# Designing a Helical Binder Against a Helix-Turn-Helix Domain

A phenylalanine gives this site its character: a broad aromatic side chain on a target helix, within reach of several of the binder's nonpolar residues. Arginines lie to one side of it, and a loop carrying an aspartate lies to the other. The target is a helix-turn-helix DNA-binding domain protein, and the binder is a small helical protein of 93 residues. Every structure and every binding outcome here is computed, not measured.

Target sequence: MARSPAGYRTPMAEPADPALQRVARLHQAAEDAVLAFYDEIRRANRQGYGYKRLEQVIDLSRGTLQKIIDDKNPRFTVYPQINA

Starting design, the first running best: SFDAEREFREILRRVREEAGDEELLRLMETVFQALKSFIDSIFRRARRRGVSKEWEERFRSLVNSMFRPLIREMKEIAREAVEEERARAASSS

Predicted structure:
């Protein structure tokens, strides 16, 4: 469920302005990429990859990896300047 | 093979050539580079040290799966921008 920095995407991104709608769509697609990454970590863990092996390639804290493996979605930020 | 960078550049080329939409090009570049930077940050160790053979295929698959939702949405937006341009051009005749 974690999608944006506050774990929540604002619905204000759906105005009539097509340019703002495109920003919202692309922002959501980038956040969906992170959620897909979390699912891949879960899949790897089910296939026998423990924390030590995951940490060889993934630069996330063990606490963050534990949340993902426990089927939670840690908060994240993908963009630096999309909303400038 | 599924090369997200190549797919992305083809989308940009289509938007530039068939829609002429520079604002959309800048937006797409910004979002793609943001996701790429995020991916680079979470795989910093793998990029510096390389990965074991058991990880090579999985690592490539993982990175590709992260880009896939973004590439899919960019393709849809590009298609819409091209159709809007074609409709505008047709209505001016």
């Amino acid at each position: 469920m974690a999608r944006s920095p506050a774990g929540y995407r604002t619905p204000m991104a759906e105005p009539a302005d097509p340019a703002l709608q495109r920003v919202a769509r692309l922002h959501q697609a980038a956040e969906d990429a992170v959620l897909a990454f979390y699912d891949e970590i879960r899949r790897a863990n089910r296939q026998g990859y423990g924390y030590k092996r995951l940490e060889q390639v993934i630069d996330l804290s063990r606490g963050t990896l534990q949340k993902i493996i426990d089927d939670k979605n840690p908060r994240f930020t993908v963009y630096p300047q999309i909303n400038a | 093979s599924f090369d997200a960078e190549r797919e992305f550049r083809e989308i940009l080329r289509r938007v530039r050539e068939e829609a002429g939409d520079e604002e959309l090009l800048r937006l797409m570049e910004t979002v793609f580079q943001a996701l790429k930077s995020f991916i680079d940050s979470i795989f910093r160790r793998a990029r510096r040290r390389g990965v074991s053979k058991e990880w090579e295929e999985r690592f490539r698959s993982l990175v590709n799966s992260m880009f896939r939702p973004l590439i899919r949405e960019m393709k849809e937006i590009a298609r819409e921008a091209v159709e809007e341009e074609r409709a505008r051009a047709a209505s001016s005749s």

The phenylalanine is F37 of the target, the arginines are R22 and R25, and the aspartate is D59. The binder meets them mainly with its helices 2 and 3. Each design below changes the running best at two positions.

## 1. I42Q + W55E

On the binder's helix 2, I42 lies against the target's F37, and its backbone hydrogen-bonds to the backbone of D59. On helix 3, W55 covers the target's Y49, L54 and V57. The mutations make both side chains polar.

Summary for I42Q + W55E: a neutral change, by prediction. The running best stays as it was. Q42 keeps both of I42's contacts, while E55 gives up the tryptophan's packing for a salt bridge with the target's R53. That exchange of nonpolar contact for charge pairing may be why little changes.

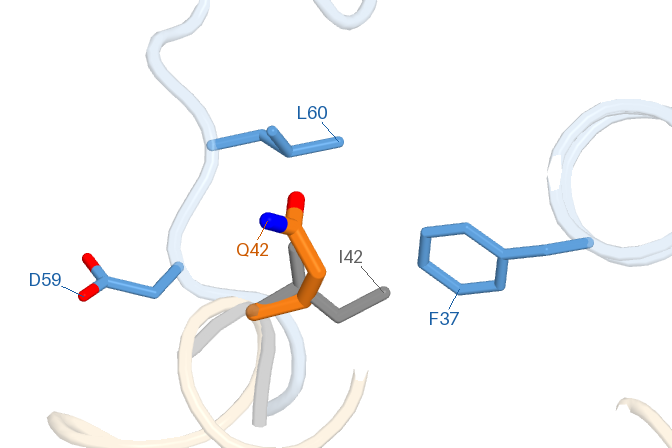
I42Q beside the target's F37, D59 and L60, with the old side chain in gray, the new one in orange and the target's residues in blue. Each close-up shows one of several predicted models, with close polar atoms joined by dashes; some don't hold up in repeat predictions, and the text doesn't count them.

## 2. A46V + M66Y

A46, on helix 2, touches the target's V57. M66, on helix 3, lies against F37. Both mutations add bulk, and M66Y also brings an aromatic ring and a hydroxyl group.

What A46V + M66Y produces, where the target is concerned, is weaker predicted binding, so the mutations are dropped. V46 still meets V57, and Y66 reaches both F37 and E40. The contacts at these two positions are kept or extended, so they do not explain the loss.

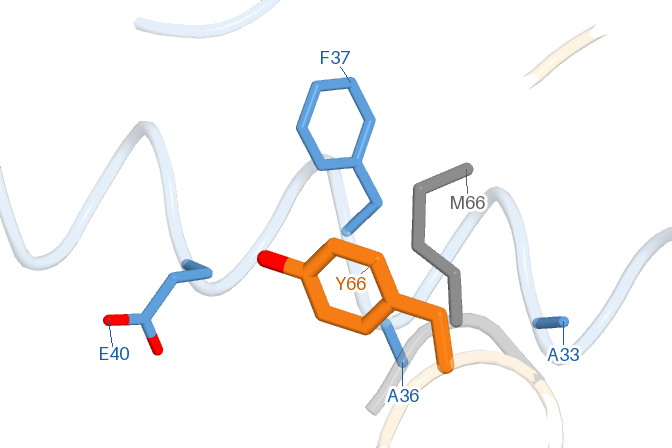
M66Y with the target's A33, A36, F37 and E40.

## 3. L70F + M74E

Both residues are on helix 3. L70 makes only marginal contact with the target's L26, A29 and A30, while M74 rests on L26. One mutation enlarges a nonpolar side chain, and the other replaces one with an acid.

Provided L70F + M74E is present, the binder's hold on the target is expected to loosen. The running best is unchanged. F70 now packs against L26, A29 and A30, but E74 all but loses L26. A likely reason is that a charged side chain is a poor partner for a leucine, though the pair was tested only together.

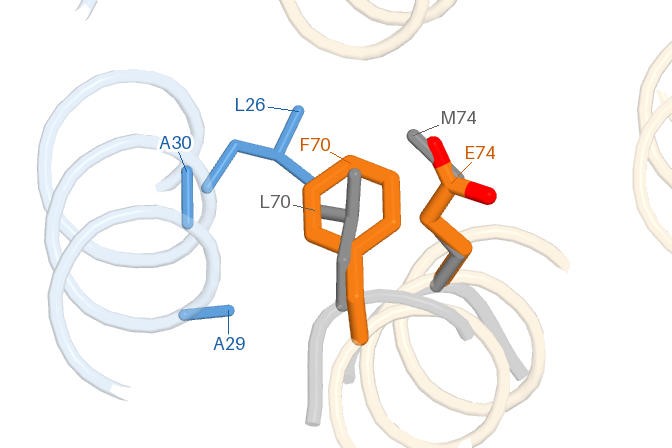
L70F and M74E near the target's L26, A29 and A30.

## 4. I42R + R58E

I42 again starts against F37, with its backbone bonded to D59. R58, on helix 3, hydrogen-bonds to the target's Q47. One mutation introduces a positive charge, and the other reverses one.

Summary for I42R + R58E: a neutral change in the predicted ranking, and not carried forward. R42 keeps the F37 and D59 contacts and adds L60. E58 loses Q47 and makes only slight contact with Y49. The long carbon chain of arginine can still lie against nonpolar neighbors, which may offset what is lost at 58.

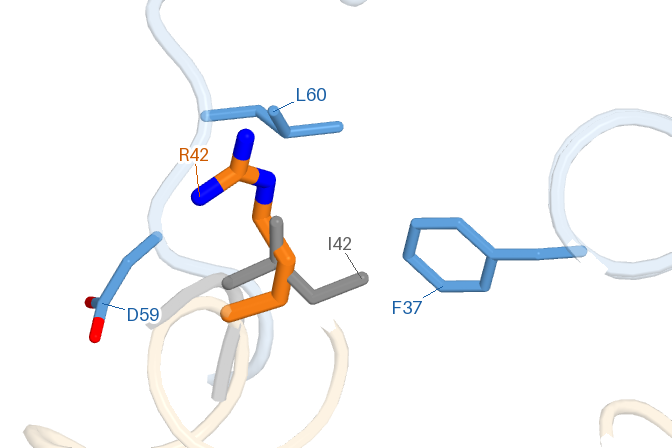
I42R beside the target's F37, D59 and L60.

## 5. E80L + A81L

Near the far end of helix 3, E80 forms a salt bridge with the target's R25, and A81 sits at the edge of R22. The mutations turn both into leucine.

What E80L + A81L produces, where the target is concerned, is essentially unaltered binding, according to the model. The running best stands. Neither leucine gains more than a glancing contact, and the E80 salt bridge is gone. E73 of the binder also pairs with R25, so the lost charge may be partly redundant.

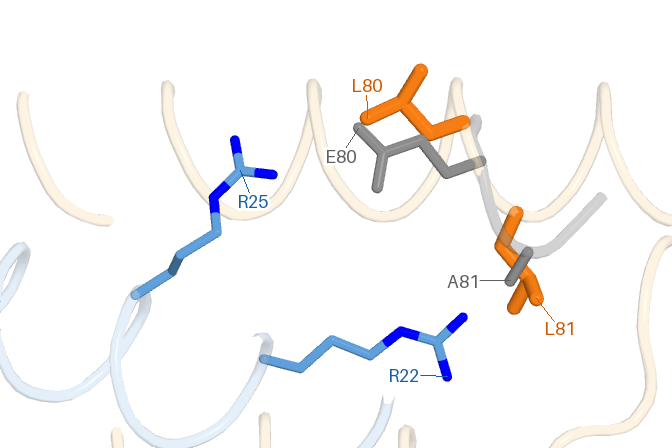
E80L and A81L near the target's R22 and R25.

## 6. R49Y + E84N

R49, at the end of helix 2, hydrogen-bonds to the backbone of the target's Q56. E84, late in helix 3, forms a salt bridge with R22. Both mutations remove a charge.

Provided R49Y + E84N is present, the binder's hold on the target should stay about the same, by prediction. The mutations are not kept. Neither new side chain makes a lasting contact. The binder's D21 also pairs with R22, which may soften the loss of E84.

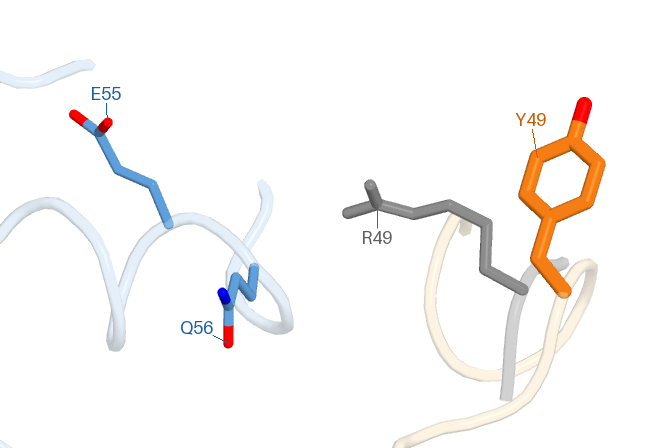
R49Y near the target's E55 and Q56.

## 7. I42G + I77E

I42 has its usual contacts with F37 and D59. I77, on helix 3, nestles among the target's R22, R25 and L26. The first mutation removes a side chain, and the second puts an acid between two arginines.

Summary for I42G + I77E: a large predicted setback, and the running best is retained. G42 keeps only the backbone bond to D59. E77 gains salt bridges with R22 and R25 and still touches L26, yet M74 loses its own contact there. The new charge pairs apparently do not repay the lost nonpolar packing, though the two mutations cannot be separated.

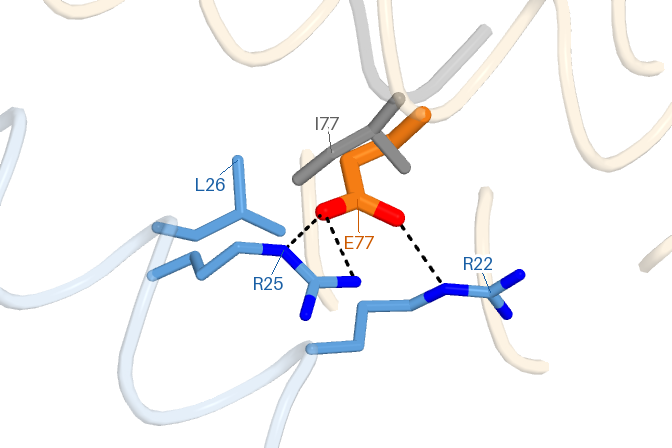
I77E among the target's R22, R25 and L26.

## 8. I42V + R45P

I42 is trimmed slightly here. R45, also on helix 2, hydrogen-bonds to the backbone of the target's E55 and forms a salt bridge with D59, and proline can do neither.

What I42V + R45P produces, where the target is concerned, is binding predicted to be nearly unaltered. The design is set aside. V42 holds F37 and the backbone bond to D59 and adds L60, while P45 has no steady contact. The gain at 42 may balance the loss at 45.

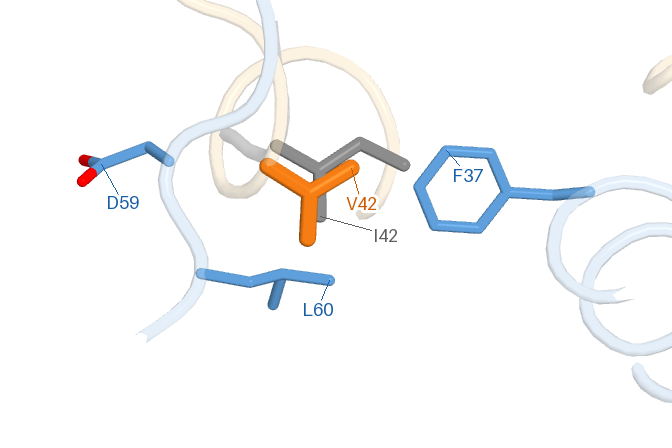
I42V beside the target's F37, D59 and L60.

## 9. W55M + P69I

W55 still covers Y49, L54 and V57. P69, on helix 3, only grazes the target's A29, D32 and A33. The mutations exchange a rigid aromatic for a flexible chain, and a proline for a larger nonpolar residue.

Provided W55M + P69I is present, the binder's hold on the target is predicted to tighten. This design becomes the running best. M55 keeps Y49 and V57, I69 packs firmly on A29, D32 and A33, and R58 gains a salt bridge with E40. The fuller nonpolar contact at 69 is a plausible contributor, but the pair shares the credit.

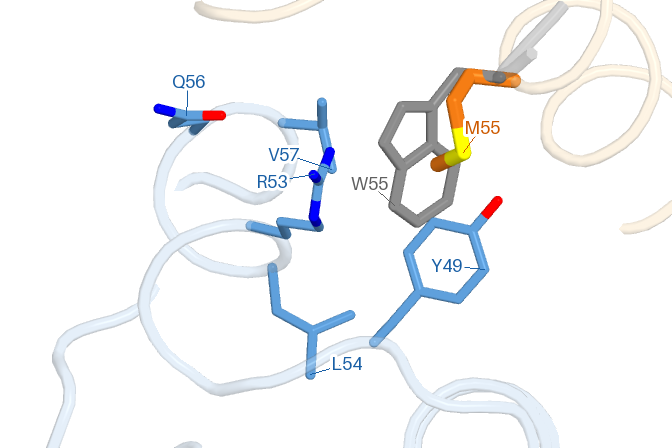
W55M near the target's Y49, R53, L54, Q56 and V57.

## 10. T30V + M66S

In the new running best, T30 on helix 2 has no steady contact, and M66 lies against the target's A33 and F37. One mutation makes a side chain nonpolar, and the other makes one small and polar.

Summary for T30V + M66S: a setback, as predicted, so neither mutation is kept. V30 finds P80. S66 stays on A33 and hydrogen-bonds to its backbone, but F37 is lost. Serine is probably too short and polar to replace methionine beside that ring.

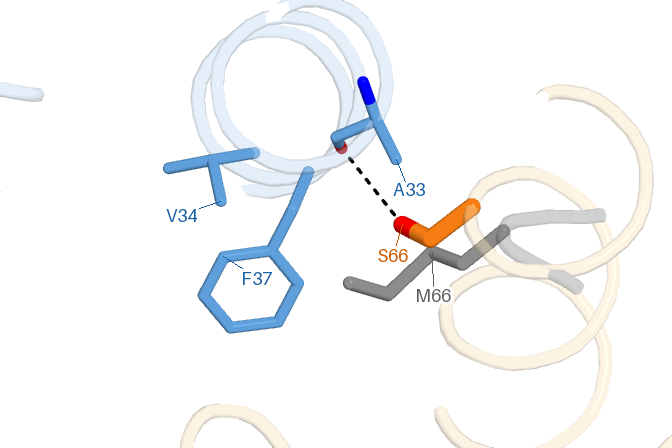
M66S with the target's A33, V34 and F37.

## 11. I42V + R45K

I42V returns, now on the improved background. Its partner is milder this time: R45, which bonds to the E55 backbone and pairs with D59, becomes another positively charged residue.

What I42V + R45K produces, where the target is concerned, is tighter predicted binding, and this design is the new running best. V42 meets F37 and L60 and keeps its backbone bond to D59. K45 keeps the E55 bond and lies against D59. Keeping a positive charge near that aspartate may help, but the pair cannot be split.

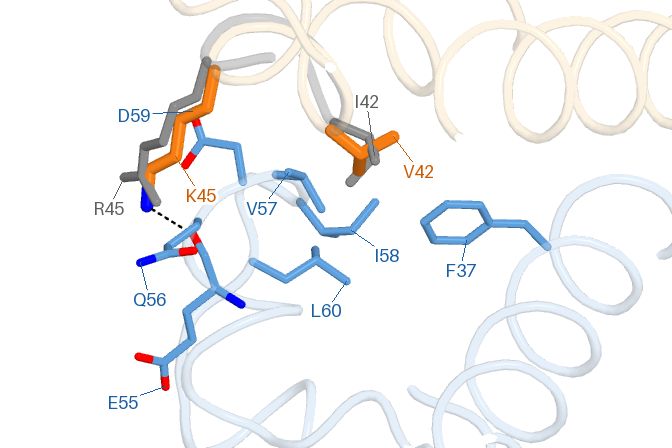
I42V and R45K with the target's F37, E55, Q56, V57, I58, D59 and L60.

## 12. T30A + R58L

T30 now rests on the target's P80. R58 pairs with E40, touches A44 and hydrogen-bonds to Q47. Both mutations leave nonpolar side chains.

Provided T30A + R58L is present, the predicted hold on the target stays about the same, and the running best is not replaced. A30 nearly loses P80. L58 trades all three arginine contacts for packing on Y49, and that swap of polar for nonpolar contact may roughly balance.

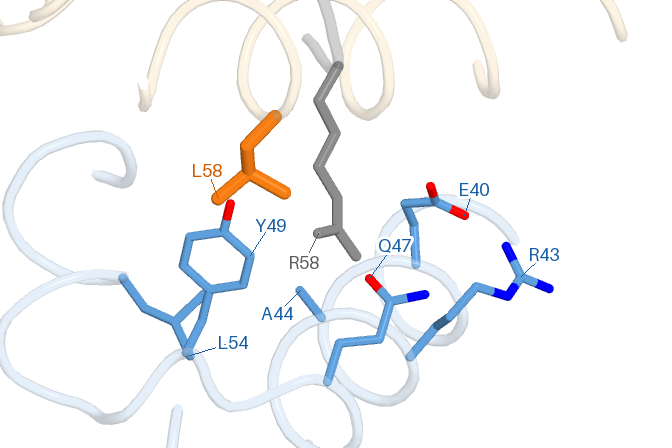
R58L near the target's E40, R43, A44, Q47, Y49 and L54.

## 13. R58L + I69P

R58L is tried again, this time with I69, which packs on A29, D32 and A33, returned to proline.

Summary for R58L + I69P: a neutral change, according to the prediction, and not adopted. L58 again sits on Y49, and P69 keeps only A33. The backbones of R44 and K45 gain hydrogen bonds to the target's D59, which may compensate.

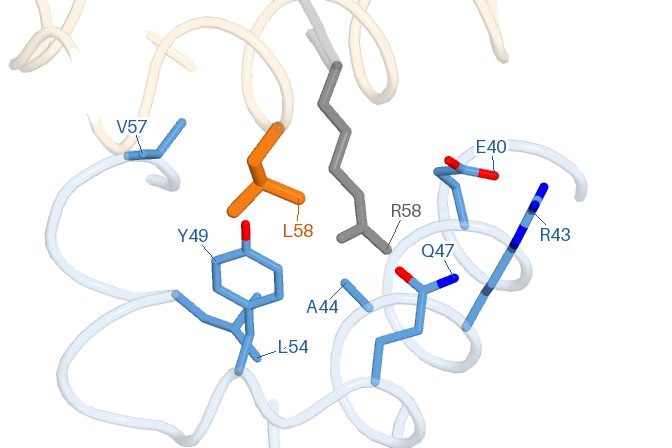
R58L near the target's E40, R43, A44, Q47, Y49, L54 and V57.

## 14. K36S + E76A

K36, on helix 2, has no steady contact with the target, and E76, on helix 3, only skims R25. Both mutations shorten a charged side chain.

What K36S + E76A produces, where the target is concerned, is practically unaltered predicted binding. The running best remains. S36 and A76 touch no more than their predecessors did, which fits the small effect.

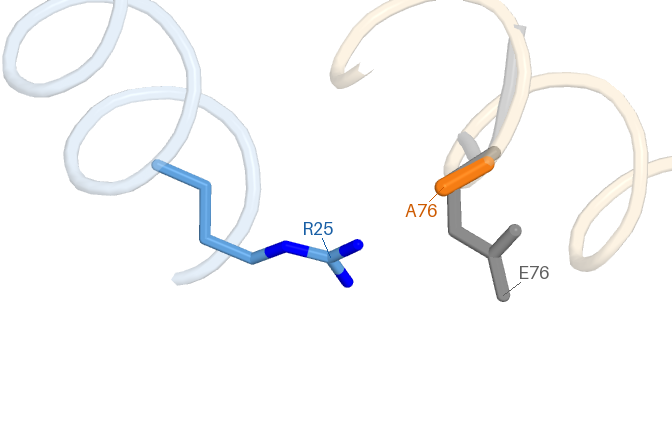
E76A near the target's R25.

## 15. I69P + E76A

Two familiar mutations now meet: I69 gives up its place on A29, D32 and A33 to proline, and E76 its faint contact with R25 to alanine.

Provided I69P + E76A is present, the binder's hold on the target is predicted to loosen greatly, so the running best stands. P69 keeps D32 and A33 but loses A29, and R58 loses its salt bridge with E40. These changes seem too modest for so large a drop, and each mutation was neutral with a different partner.

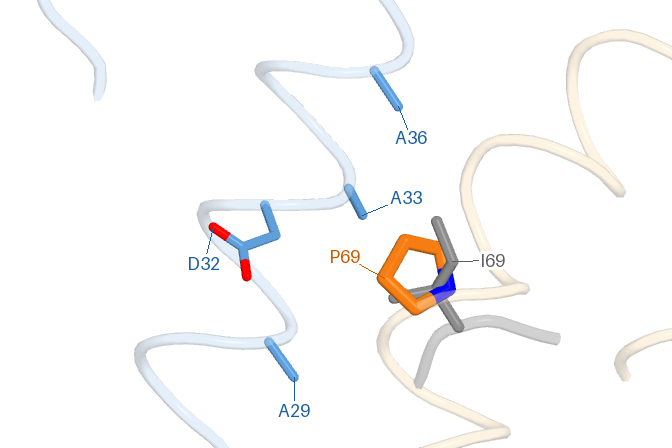
I69P near the target's A29, D32, A33 and A36.

## 16. E73Y + I77A

E73, on helix 3, packs on R25 and A29 and forms a salt bridge with R25. I77 fills the space by R22, R25 and L26. One mutation replaces an acid with an aromatic, and the other shrinks a nonpolar side chain.

Summary for E73Y + I77A: a setback, again by prediction, and the mutations are rejected. Y73 still packs on R25 and A29 and hydrogen-bonds to D32, but the salt bridge is gone. A77 reaches only R22. Lost charge pairing and lost nonpolar surface may both contribute.

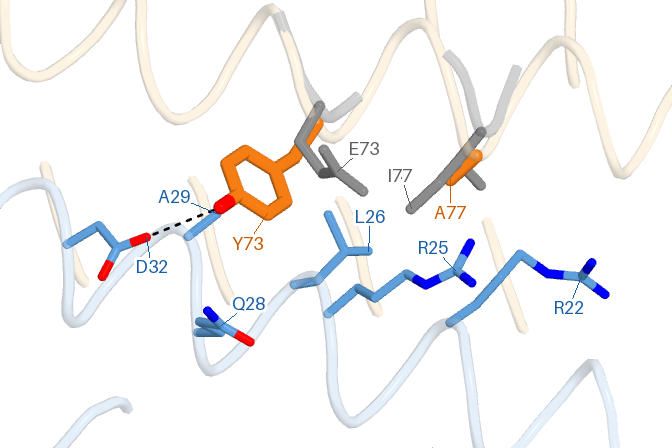
E73Y and I77A with the target's R22, R25, L26, Q28, A29 and D32.

## The final design

The overall best is design 11, which carries I42V, R45K, W55M and P69I. It is predicted to bind far better than the start.

Final sequence: SFDAEREFREILRRVREEAGDEELLRLMETVFQALKSFIDSVFRKARRRGVSKEMEERFRSLVNSMFRILIREMKEIAREAVEEERARAASSS

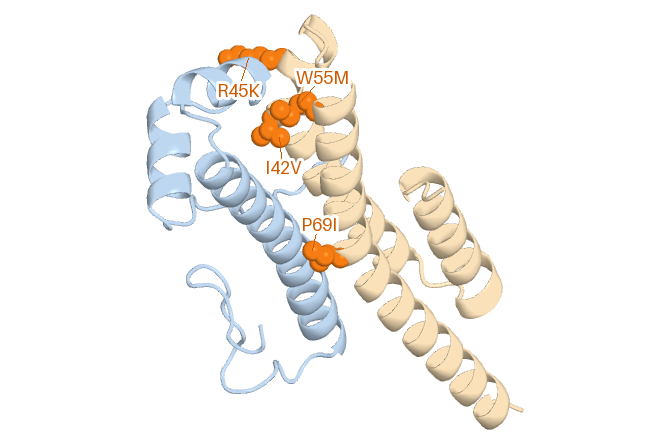
The whole final complex, with the target in pale blue, the binder in pale orange and the side chains that differ from the start as orange spheres.

## What this target wants from a binder

The predictions favor nonpolar side chains along the middle of the interface. Around the target's F37, position 42 suits valine, which also reaches L60; glutamine and arginine are tolerated, while glycine appears only in a much weaker pair. Position 66 favors methionine, since tyrosine and serine both came with losses, though each had a partner. Near L26, methionine at 74 and isoleucine at 77 look best. Acid at either position, or alanine at 77, accompanied weaker predicted binding.

Beside the target's R22 and R25, acidic residues suit the charge. E73 looks the most valuable, with some doubt because I77 changed alongside it, while E80 and E84 appear individually dispensable. Near D59, lysine at 45 fits well, although proline there was neutral in an earlier pair.

Isoleucine at 69 and methionine at 55 arrived together with an improvement, so their shares are unknown. Proline at 69 is a risk, not a certain fault: it was neutral in one pair and costly in another. Position 58 tolerates arginine, leucine or glutamate. Above all, the predictions advise against giving up nonpolar contact for new charge pairs or hydrogen bonds at positions 66 and 77.